# Editing a minibinder against a bacterial stress protein

The target is a bacterial metalloregulation DNA-binding stress protein. The binding site lies near its N-terminus, where an extended tail leads into a helix, a loop and the start of another helix.

Target sequence: MSNKKLTQSEVNDAHKLQTRSLTTPTDLTPKATKEVGAAMNAILADVFALYLKTKNFHWHVSGPHFRDYHLMLDEQGDQLFAMTDPIAERVRKIGGMTLRSISQISKMQRIKDNNAEFVEPLDMLAELCQDNQSLAAELRNAHVVCDENNDISTASLIENWIDETERRTWFLFEACRRAETSGH

Starting binder, 72 residues: QEYEVPEEAMDELEAYLAENYPEVLAAADGDEDALLDAALDYVLNEGDQVLIRYLLEHIFPYPFRQQEAARR

Computed backbone of the complex, before any changes:
């Protein structure tokens, strides 16, 4: 094929691209940006969903261990919310775009919502424990994607987020276990 | 001002779309002259910033990087 001479329509479209680009500089390949960005946006959607469910249970928890559960869930919600900006900014730093809306979160989240009128406190903790385990597994999957695409810095952040997520899992698990043994 | 894309860049675009955007390659339906239009239509409708970056870096680096013309 010889050189392509652009039509006027193509020239006009190319000028539109220049004004619509949010491209940031990166030495990662476009393929790497696409794959790591997709993995990180899926994690971000899960983190927002888990944040909201954690706050929901924080607002609605009841019973004899109320203070312990209410405060623990508030702290875990704060941890989840605090990781949202670093995730989104990594996507931008590697040249990608990130989530823009609740509807995009809802389409991408893998953690399921819980809209039940009442959830037993131990069921709240058990559900969040499983959700945090699932999030840690998805963080490991995202880490593999980062390794395959030479995104060392995103992988490094994921390693810290895995540790924090496993700590949340551990606290939720032990709270469930102790409540059962003390429930004589 | 002349707006041409090298043949090699168009060949590379086809390979890139086959790997990363097969739906865009399919929209061109084997018509090499329609390939760029299919990619432009896709990004202008979808806002895919990764493909926008590719097009600006590999297809349009020189026709539209006139250092002086638009500012004089």
């Amino acid at each position: 094929m010889s050189n392509k001479k652009l039509t006027q329509s193509e020239v006009n479209d190319a000028h539109k691209l220049q004004t619509r680009s949010l491209t940031t500089p990166t030495d990662l390949t476009p393929k790497a940006t696409k794959e790591v960005g997709a993995a990180m946006n899926a994690i971000l959607a899960d983190v927002f969903a888990l944040y909201l469910k954690t706050k929901n249970f924080h607002w609605h928890v009841s019973g004899p261990h109320f203070r312990d559960y209410h405060l623990m869930l508030d702290e875990q919600g704060d941890q989840l919310f605090a990781m949202t900006d670093p995730i989104a900014e990594r996507v931008r730093k590697i040249g990608g775009m990130t989530l823009r809306s609740i509807s995009q979160i809802s389409k991408m989240q893998r953690i399921k919502d819980n809209n039940a009128e009442f959830v037993e406190p131990l069921d709240m903790l058990a559900e969040l424990c499983q959700d945090n385990q699932s999030l840690a597994a998805e963080l490991r999957n995202a880490h593999v994607v980062c390794d395959e695409n030479n995104d060392i810095s995103t992988a490094s952040l994921i390693e810290n987020w895995i540790d924090e997520t496993e700590r949340r899992t551990w606290f939720l698990f032990e709270a469930c276990r102790r409540a059962e043994t003390s429930g004589h | 001002q002349e707006y041409e894309v090298p043949e090699e860049a168009m060949d590379e675009l086809e390979a890139y779309l086959a790997e990363n955007y097969p739906e865009v390659l399919a929209a061109a339906d084997g018509d090499e002259d329609a390939l760029l239009d299919a990619a432009l239509d896709y990004v202008l409708n979808e806002g895919d910033q990764v493909l926008i970056r590719y097009l600006l870096e590999h297809i349009f680096p020189y026709p539209f990087r006139q250092q002086e013309a638009a500012r004089r």

Every structure and outcome here reflects a computed picture of the interface, with nothing measured at the bench. Each round edits the incumbent, the best design so far.

## Round 1: P63→Y

What happens when binder P63, in helix 4 with no steady target contact, becomes tyrosine?

Predicted affinity increases, and the edit is kept. Y63 lies against target L6, V11, A14 and H15 and hydrogen-bonds to H15. Its ring probably covers a largely nonpolar patch that proline cannot reach.

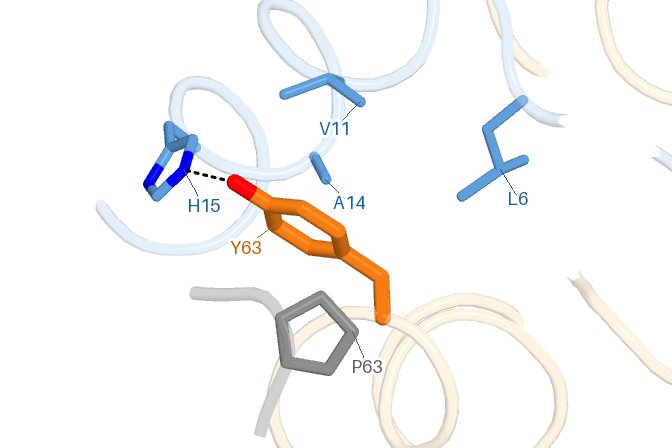
P63→Y, with the old side chain gray, the new one orange, and target L6, V11, A14 and H15 blue. Dashes in these pictures mark polar contacts in a single prediction; only those that persist from model to model count as bonds in the text.

## Round 2: Y16→F, V43→A and R53→K

Binder Y16 has no steady partner, V43 grazes target L17, and R53 grazes target T23 and G95. What does changing all three do?

The combination is predicted to bind better and becomes the incumbent. F16 meets target P30, K53 rests against T23, and A43 still grazes L17. Added nonpolar contact around P30 may help, but no edit can be credited alone.

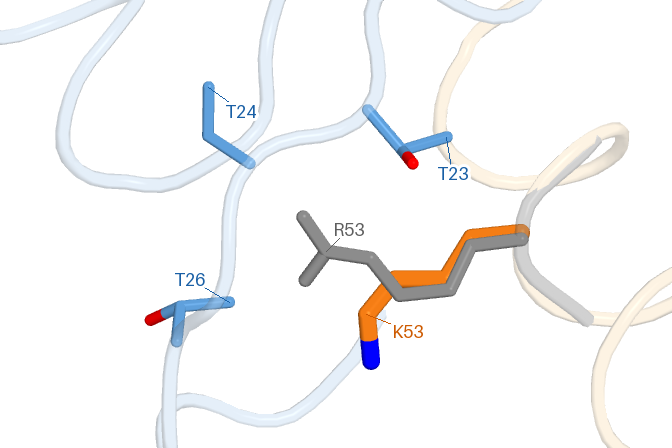
R53→K near target T23, T24 and T26, with the old binder overlaid on the new pose.

## Round 3: N20→Q

Binder N20, in helix 1, hydrogen-bonds through its backbone to target K34. How does the longer glutamine fare?

Computed binding goes down, so the incumbent stands. Q20 keeps that bond, touches target K31 and K34, and hydrogen-bonds to E35. These added contacts do not explain the decline.

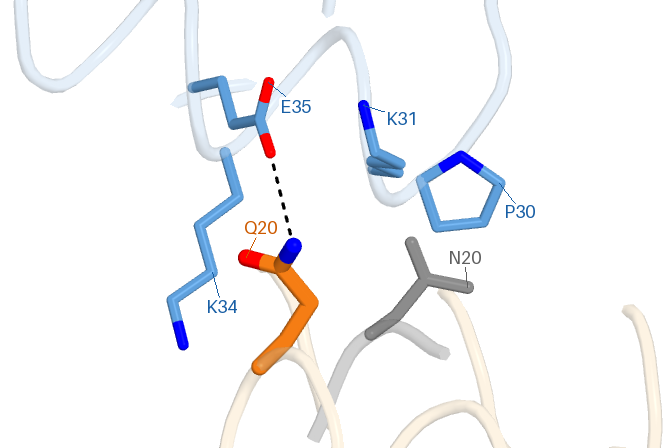
N20→Q beside target P30, K31, K34 and E35.

## Round 4: V5→I, F16→V and L56→A

Binder V5 pairs its backbone with target K4 and touches L6, while F16 meets target P30 and L56 covers target L17 and Q18. What follows from replacing them together?

The design is predicted to bind far worse and is dropped. It cannot be placed reliably on the target. Shrinking two nonpolar side chains may contribute, but the individual effects are unknown.

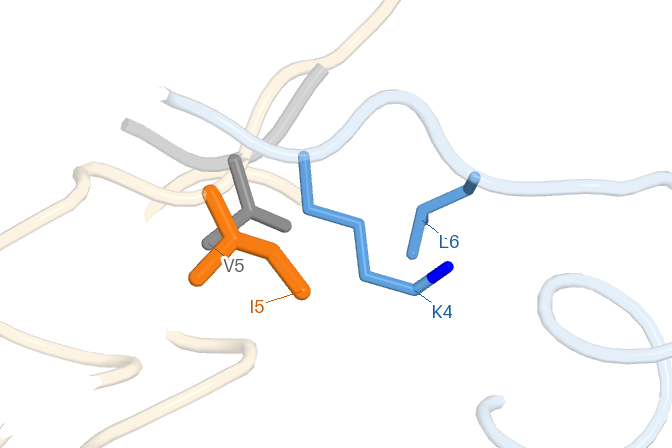
V5→I with target K4 and L6.

## Round 5: A43→G, K53→R and L55→G

Binder A43 brushes target L17, L55 rests on that same leucine, and K53 touches target T23. What do two glycines and an arginine bring?

Predicted affinity is about unchanged, and the edits are not kept. Contact with target L17 thins, while R53 hydrogen-bonds to target T33 and the L28 backbone. Gains and losses may cancel.

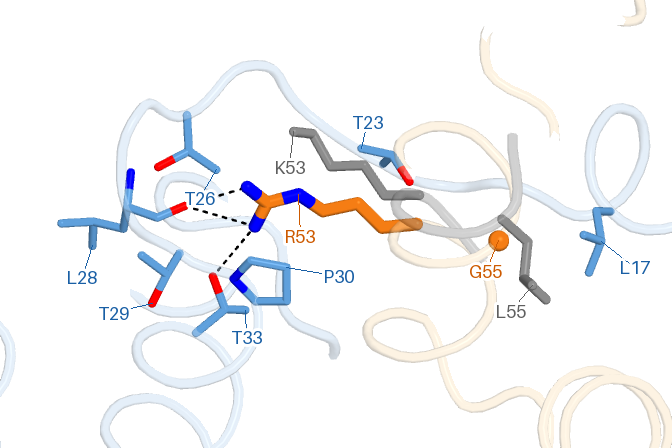
K53→R and L55→G with target L17, T23, L28, P30 and T33.

## Round 6: L40→Q

Binder L40, in helix 3, lies against target E10, D13 and L17. What if it turns polar?

Computed binding holds about level, and leucine stays. Q40 gives up target L17 but hydrogen-bonds to the E10 backbone, plausibly an even trade.

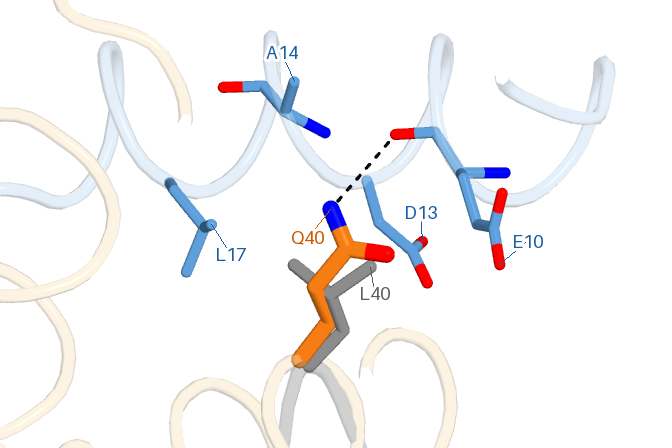
L40→Q among target E10, D13, A14 and L17.

## Round 7: N20→V

How does valine compare with binder N20, whose link to target K34 is a backbone hydrogen bond?

It is predicted to boost binding and is carried forward. V20 keeps the bond and nestles against target K31 and K34, while binder E23 gains a salt bridge with K34. A compact nonpolar group likely suits the lysines' hydrocarbon stems.

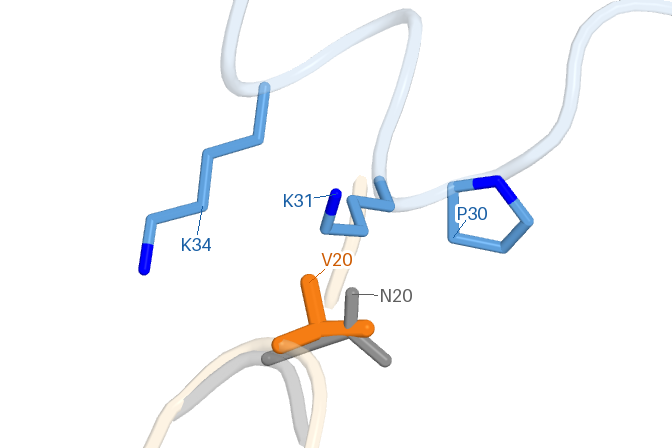
N20→V beside target P30, K31 and K34.

## Round 8: L40→Q

With V20 in place, binder L40 still touches target E10, D13 and L17. What does glutamine do now?

The design is predicted to bind about as well, so the incumbent remains. Contact with target L17 is again exchanged for a bond to the E10 backbone, suggesting that this partly polar spot accepts either chemistry.

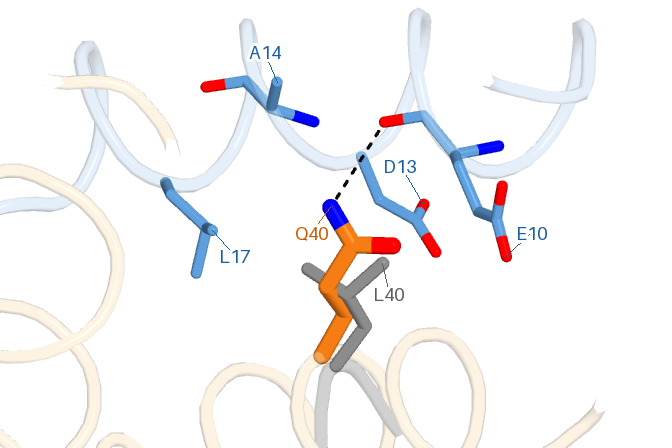
L40→Q with target E10, D13, A14 and L17.

## Round 9: E7→R, L40→Q and Q67→F

Binder E7 contacts target M1 and N3, L40 contacts target E10, D13 and L17, and Q67 hydrogen-bonds to target H15. How do these edits combine?

Predicted affinity hardly moves, and none is kept. R7 retains the backbone bond to target N3 but leaves M1, Q40 behaves as before, and F67 leans on target H15 without a hydrogen bond. These positions may be tolerant, or the effects may offset.

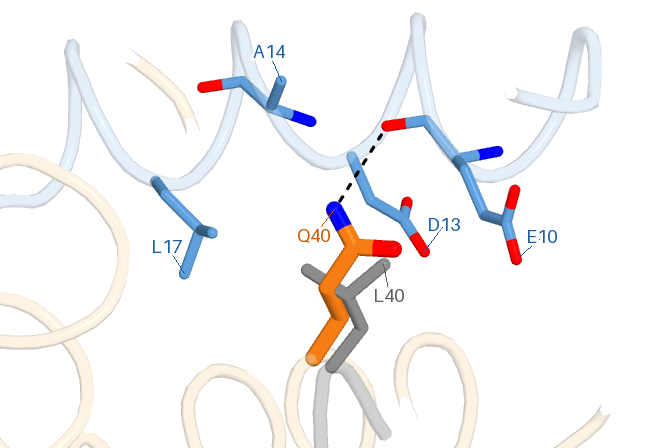
L40→Q near target E10, D13, A14 and L17.

## Round 10: F60→I

Binder F60, in helix 4, spans target L6, A14 and L17. What happens with isoleucine?

Computed binding goes down sharply, and F60 stays. I60 reaches target A14 and L17 but misses L6. The ring probably helps by bridging the target's tail and helix.

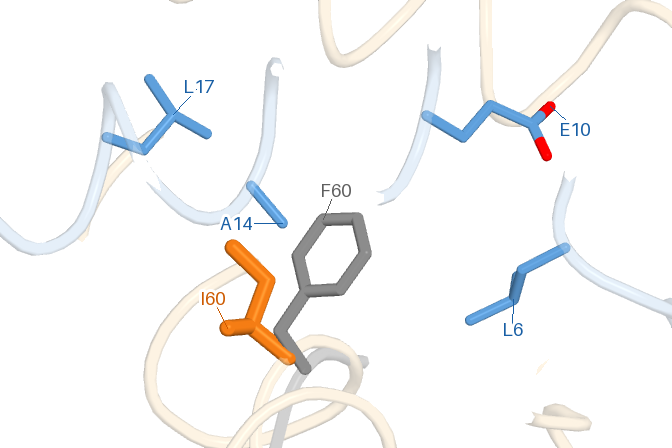
F60→I among target L6, E10, A14 and L17.

## Round 11: F60→Y

What if that same binder ring, against target L6, A14 and L17, gains a hydroxyl?

The edit is expected to reduce affinity and is set aside. Y60 keeps those contacts and hydrogen-bonds to the target's E10 backbone. Burying a polar group may cost more than the bond repays.

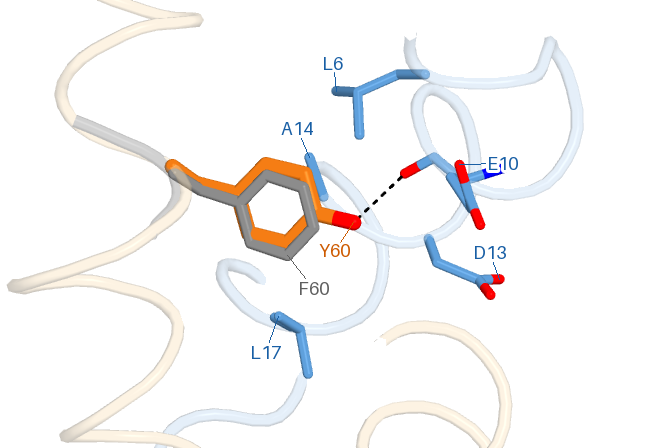
F60→Y among target L6, E10, D13, A14 and L17.

## Round 12: M10→Q

Binder M10, in helix 1, rests against target K4. How does the similarly sized glutamine do?

Predicted affinity decreases, so methionine remains. Q10 leaves target K4 for M1 and a hydrogen bond to the S2 backbone, while binder Y63 loses target L6 and A14. Methionine's nonpolar contact may help position the tail.

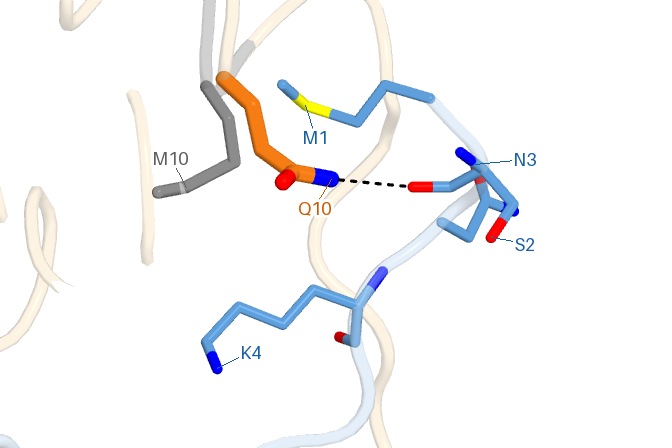
M10→Q beside target M1, S2, N3 and K4.

## Round 13: V20→D

Binder V20 sits against target K31 and K34. What does a negative charge do beside these lysines?

It is predicted to diminish binding greatly and is discarded. D20 holds no steady contact, and binder F16, E19 and Y21 lose target P30, K31 and K34, respectively. Nonpolar packing apparently matters more at this position than opposite charge.

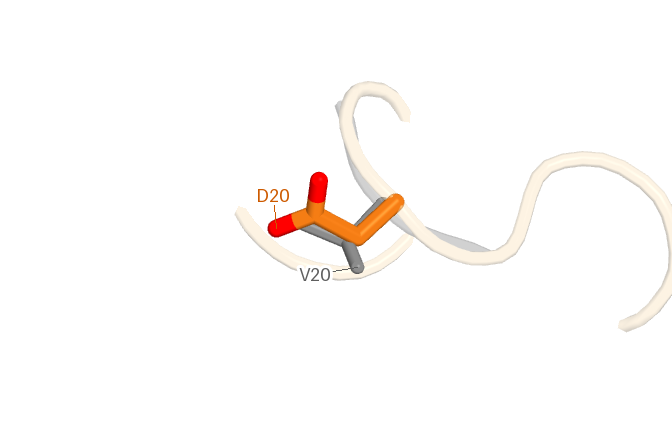
V20→D, with the old binder overlaid on the new pose.

## Round 14: P6→Y

Binder P6, in the loop before helix 1, only brushes target N3. What comes of a tyrosine here?

Predicted affinity decreases steeply, and proline stays. No dependable bound arrangement emerges, so contacts offer no explanation. Proline's rigidity may set up the neighboring backbone to pair with the target's tail.

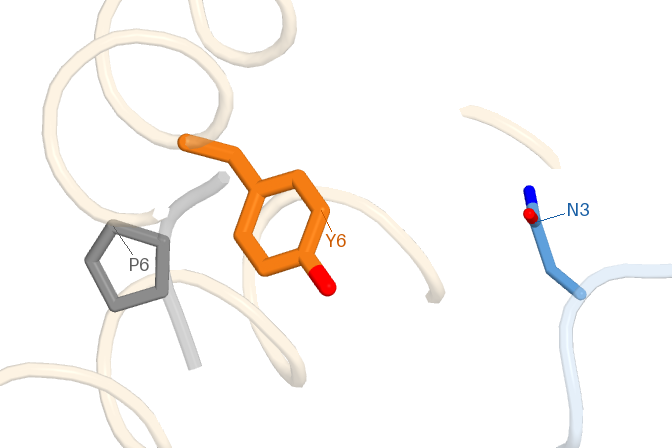
P6→Y next to target N3.

## Round 15: V20→Y

What if binder V20, against target K31 and K34, becomes a large aromatic?

The design is predicted to bind much worse, leaving the incumbent in place. Y20 touches target P30 and K31 but loses K34, and binder E23 loses its salt bridge. The ring is probably too bulky to sit as valine does.

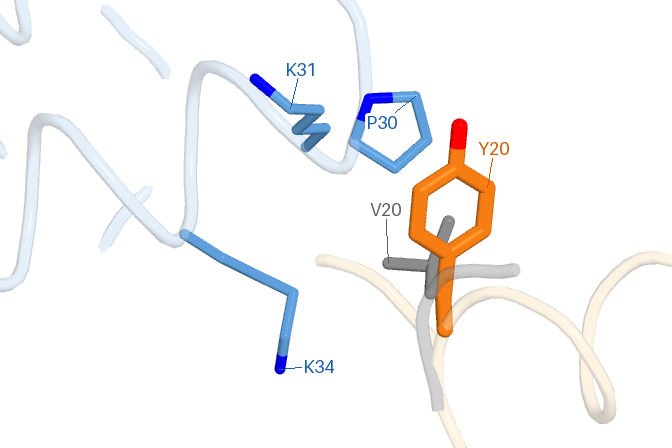
V20→Y beside target P30, K31 and K34.

## Round 16: K53→Y

Binder K53, in helix 4, touches target T23 and hydrogen-bonds to the T24 backbone. How does tyrosine compare?

It is expected to reduce affinity substantially, so lysine is retained. Y53 still touches target T23 but lacks the bond. This loop seems to prefer a flexible, positively charged hydrogen-bond donor, which would fit arginine too.

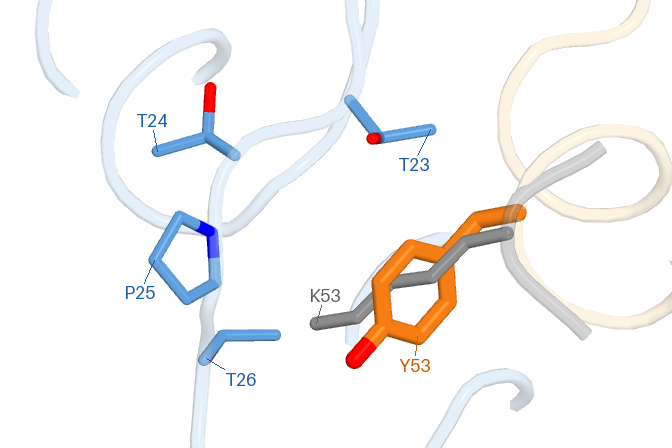
K53→Y along target T23, T24, P25 and T26.

## Round 17: L40→A

What does trimming binder L40, which covers target E10, D13 and L17, do?

Computed binding stays about the same, and the incumbent is unchanged. A40 touches only target D13. Together with the glutamine results, this suggests that leucine's contacts here contribute little.

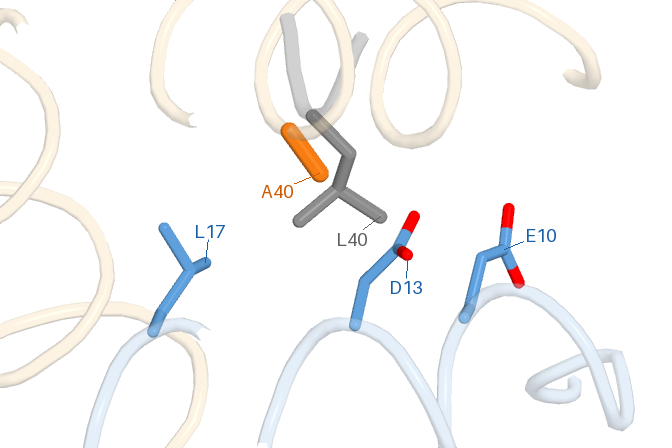
L40→A with target E10, D13 and L17.

## Round 18: Y63→A

What does trimming binder Y63, which covers target L6, V11, A14 and H15, do?

Computed binding goes down a long way, and tyrosine stays. A63 merely grazes target L6, and the hydrogen bond to H15 is gone. Like proline, alanine appears too small for this patch.

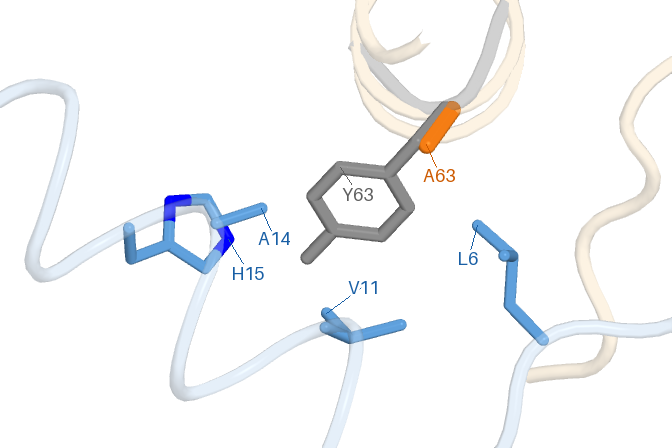
Y63→A among target L6, V11, A14 and H15.

## The resulting design

The best design comes from round 7 and carries Y16→F, N20→V, V43→A, R53→K and P63→Y. It is predicted to bind far better than the start, with a confidently modelled interface.

Final sequence: QEYEVPEEAMDELEAFLAEVYPEVLAAADGDEDALLDAALDYALNEGDQVLIKYLLEHIFPYYFRQQEAARR

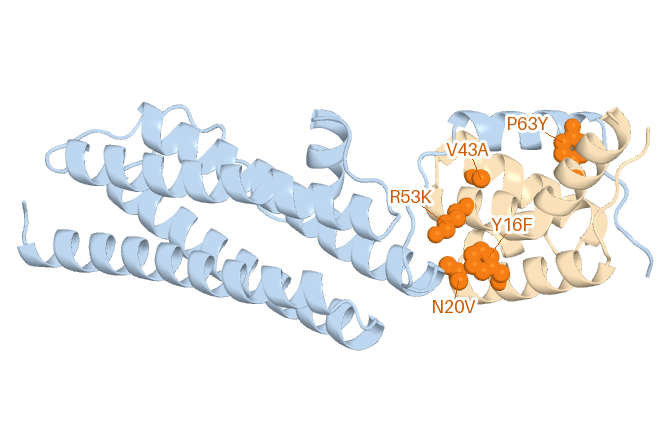
The final complex, with the target pale blue, the binder pale orange and side chains that differ from the start as orange spheres.

## What does this target want from a binder?

The predictions favor aromatic rings over target L6 and the adjoining helix: phenylalanine at binder position 60, and tyrosine at 63, where it also bonds to target H15. They favor compact, nonpolar valine at binder position 20, against target K31 and K34, and a flexible basic residue at 53, by the target's T23 loop. Along the target's tail, they favor keeping binder P6 and M10. Binder position 40 is permissive, accepting leucine, glutamine or alanine.

On the binder, the predictions argue against bulky or acidic residues at 20, glutamine at 10 or 20, tyrosine at 6, 53 or 60, and removing the ring at 60 or 63. An extra hydrogen bond alone is no assurance of better predicted binding.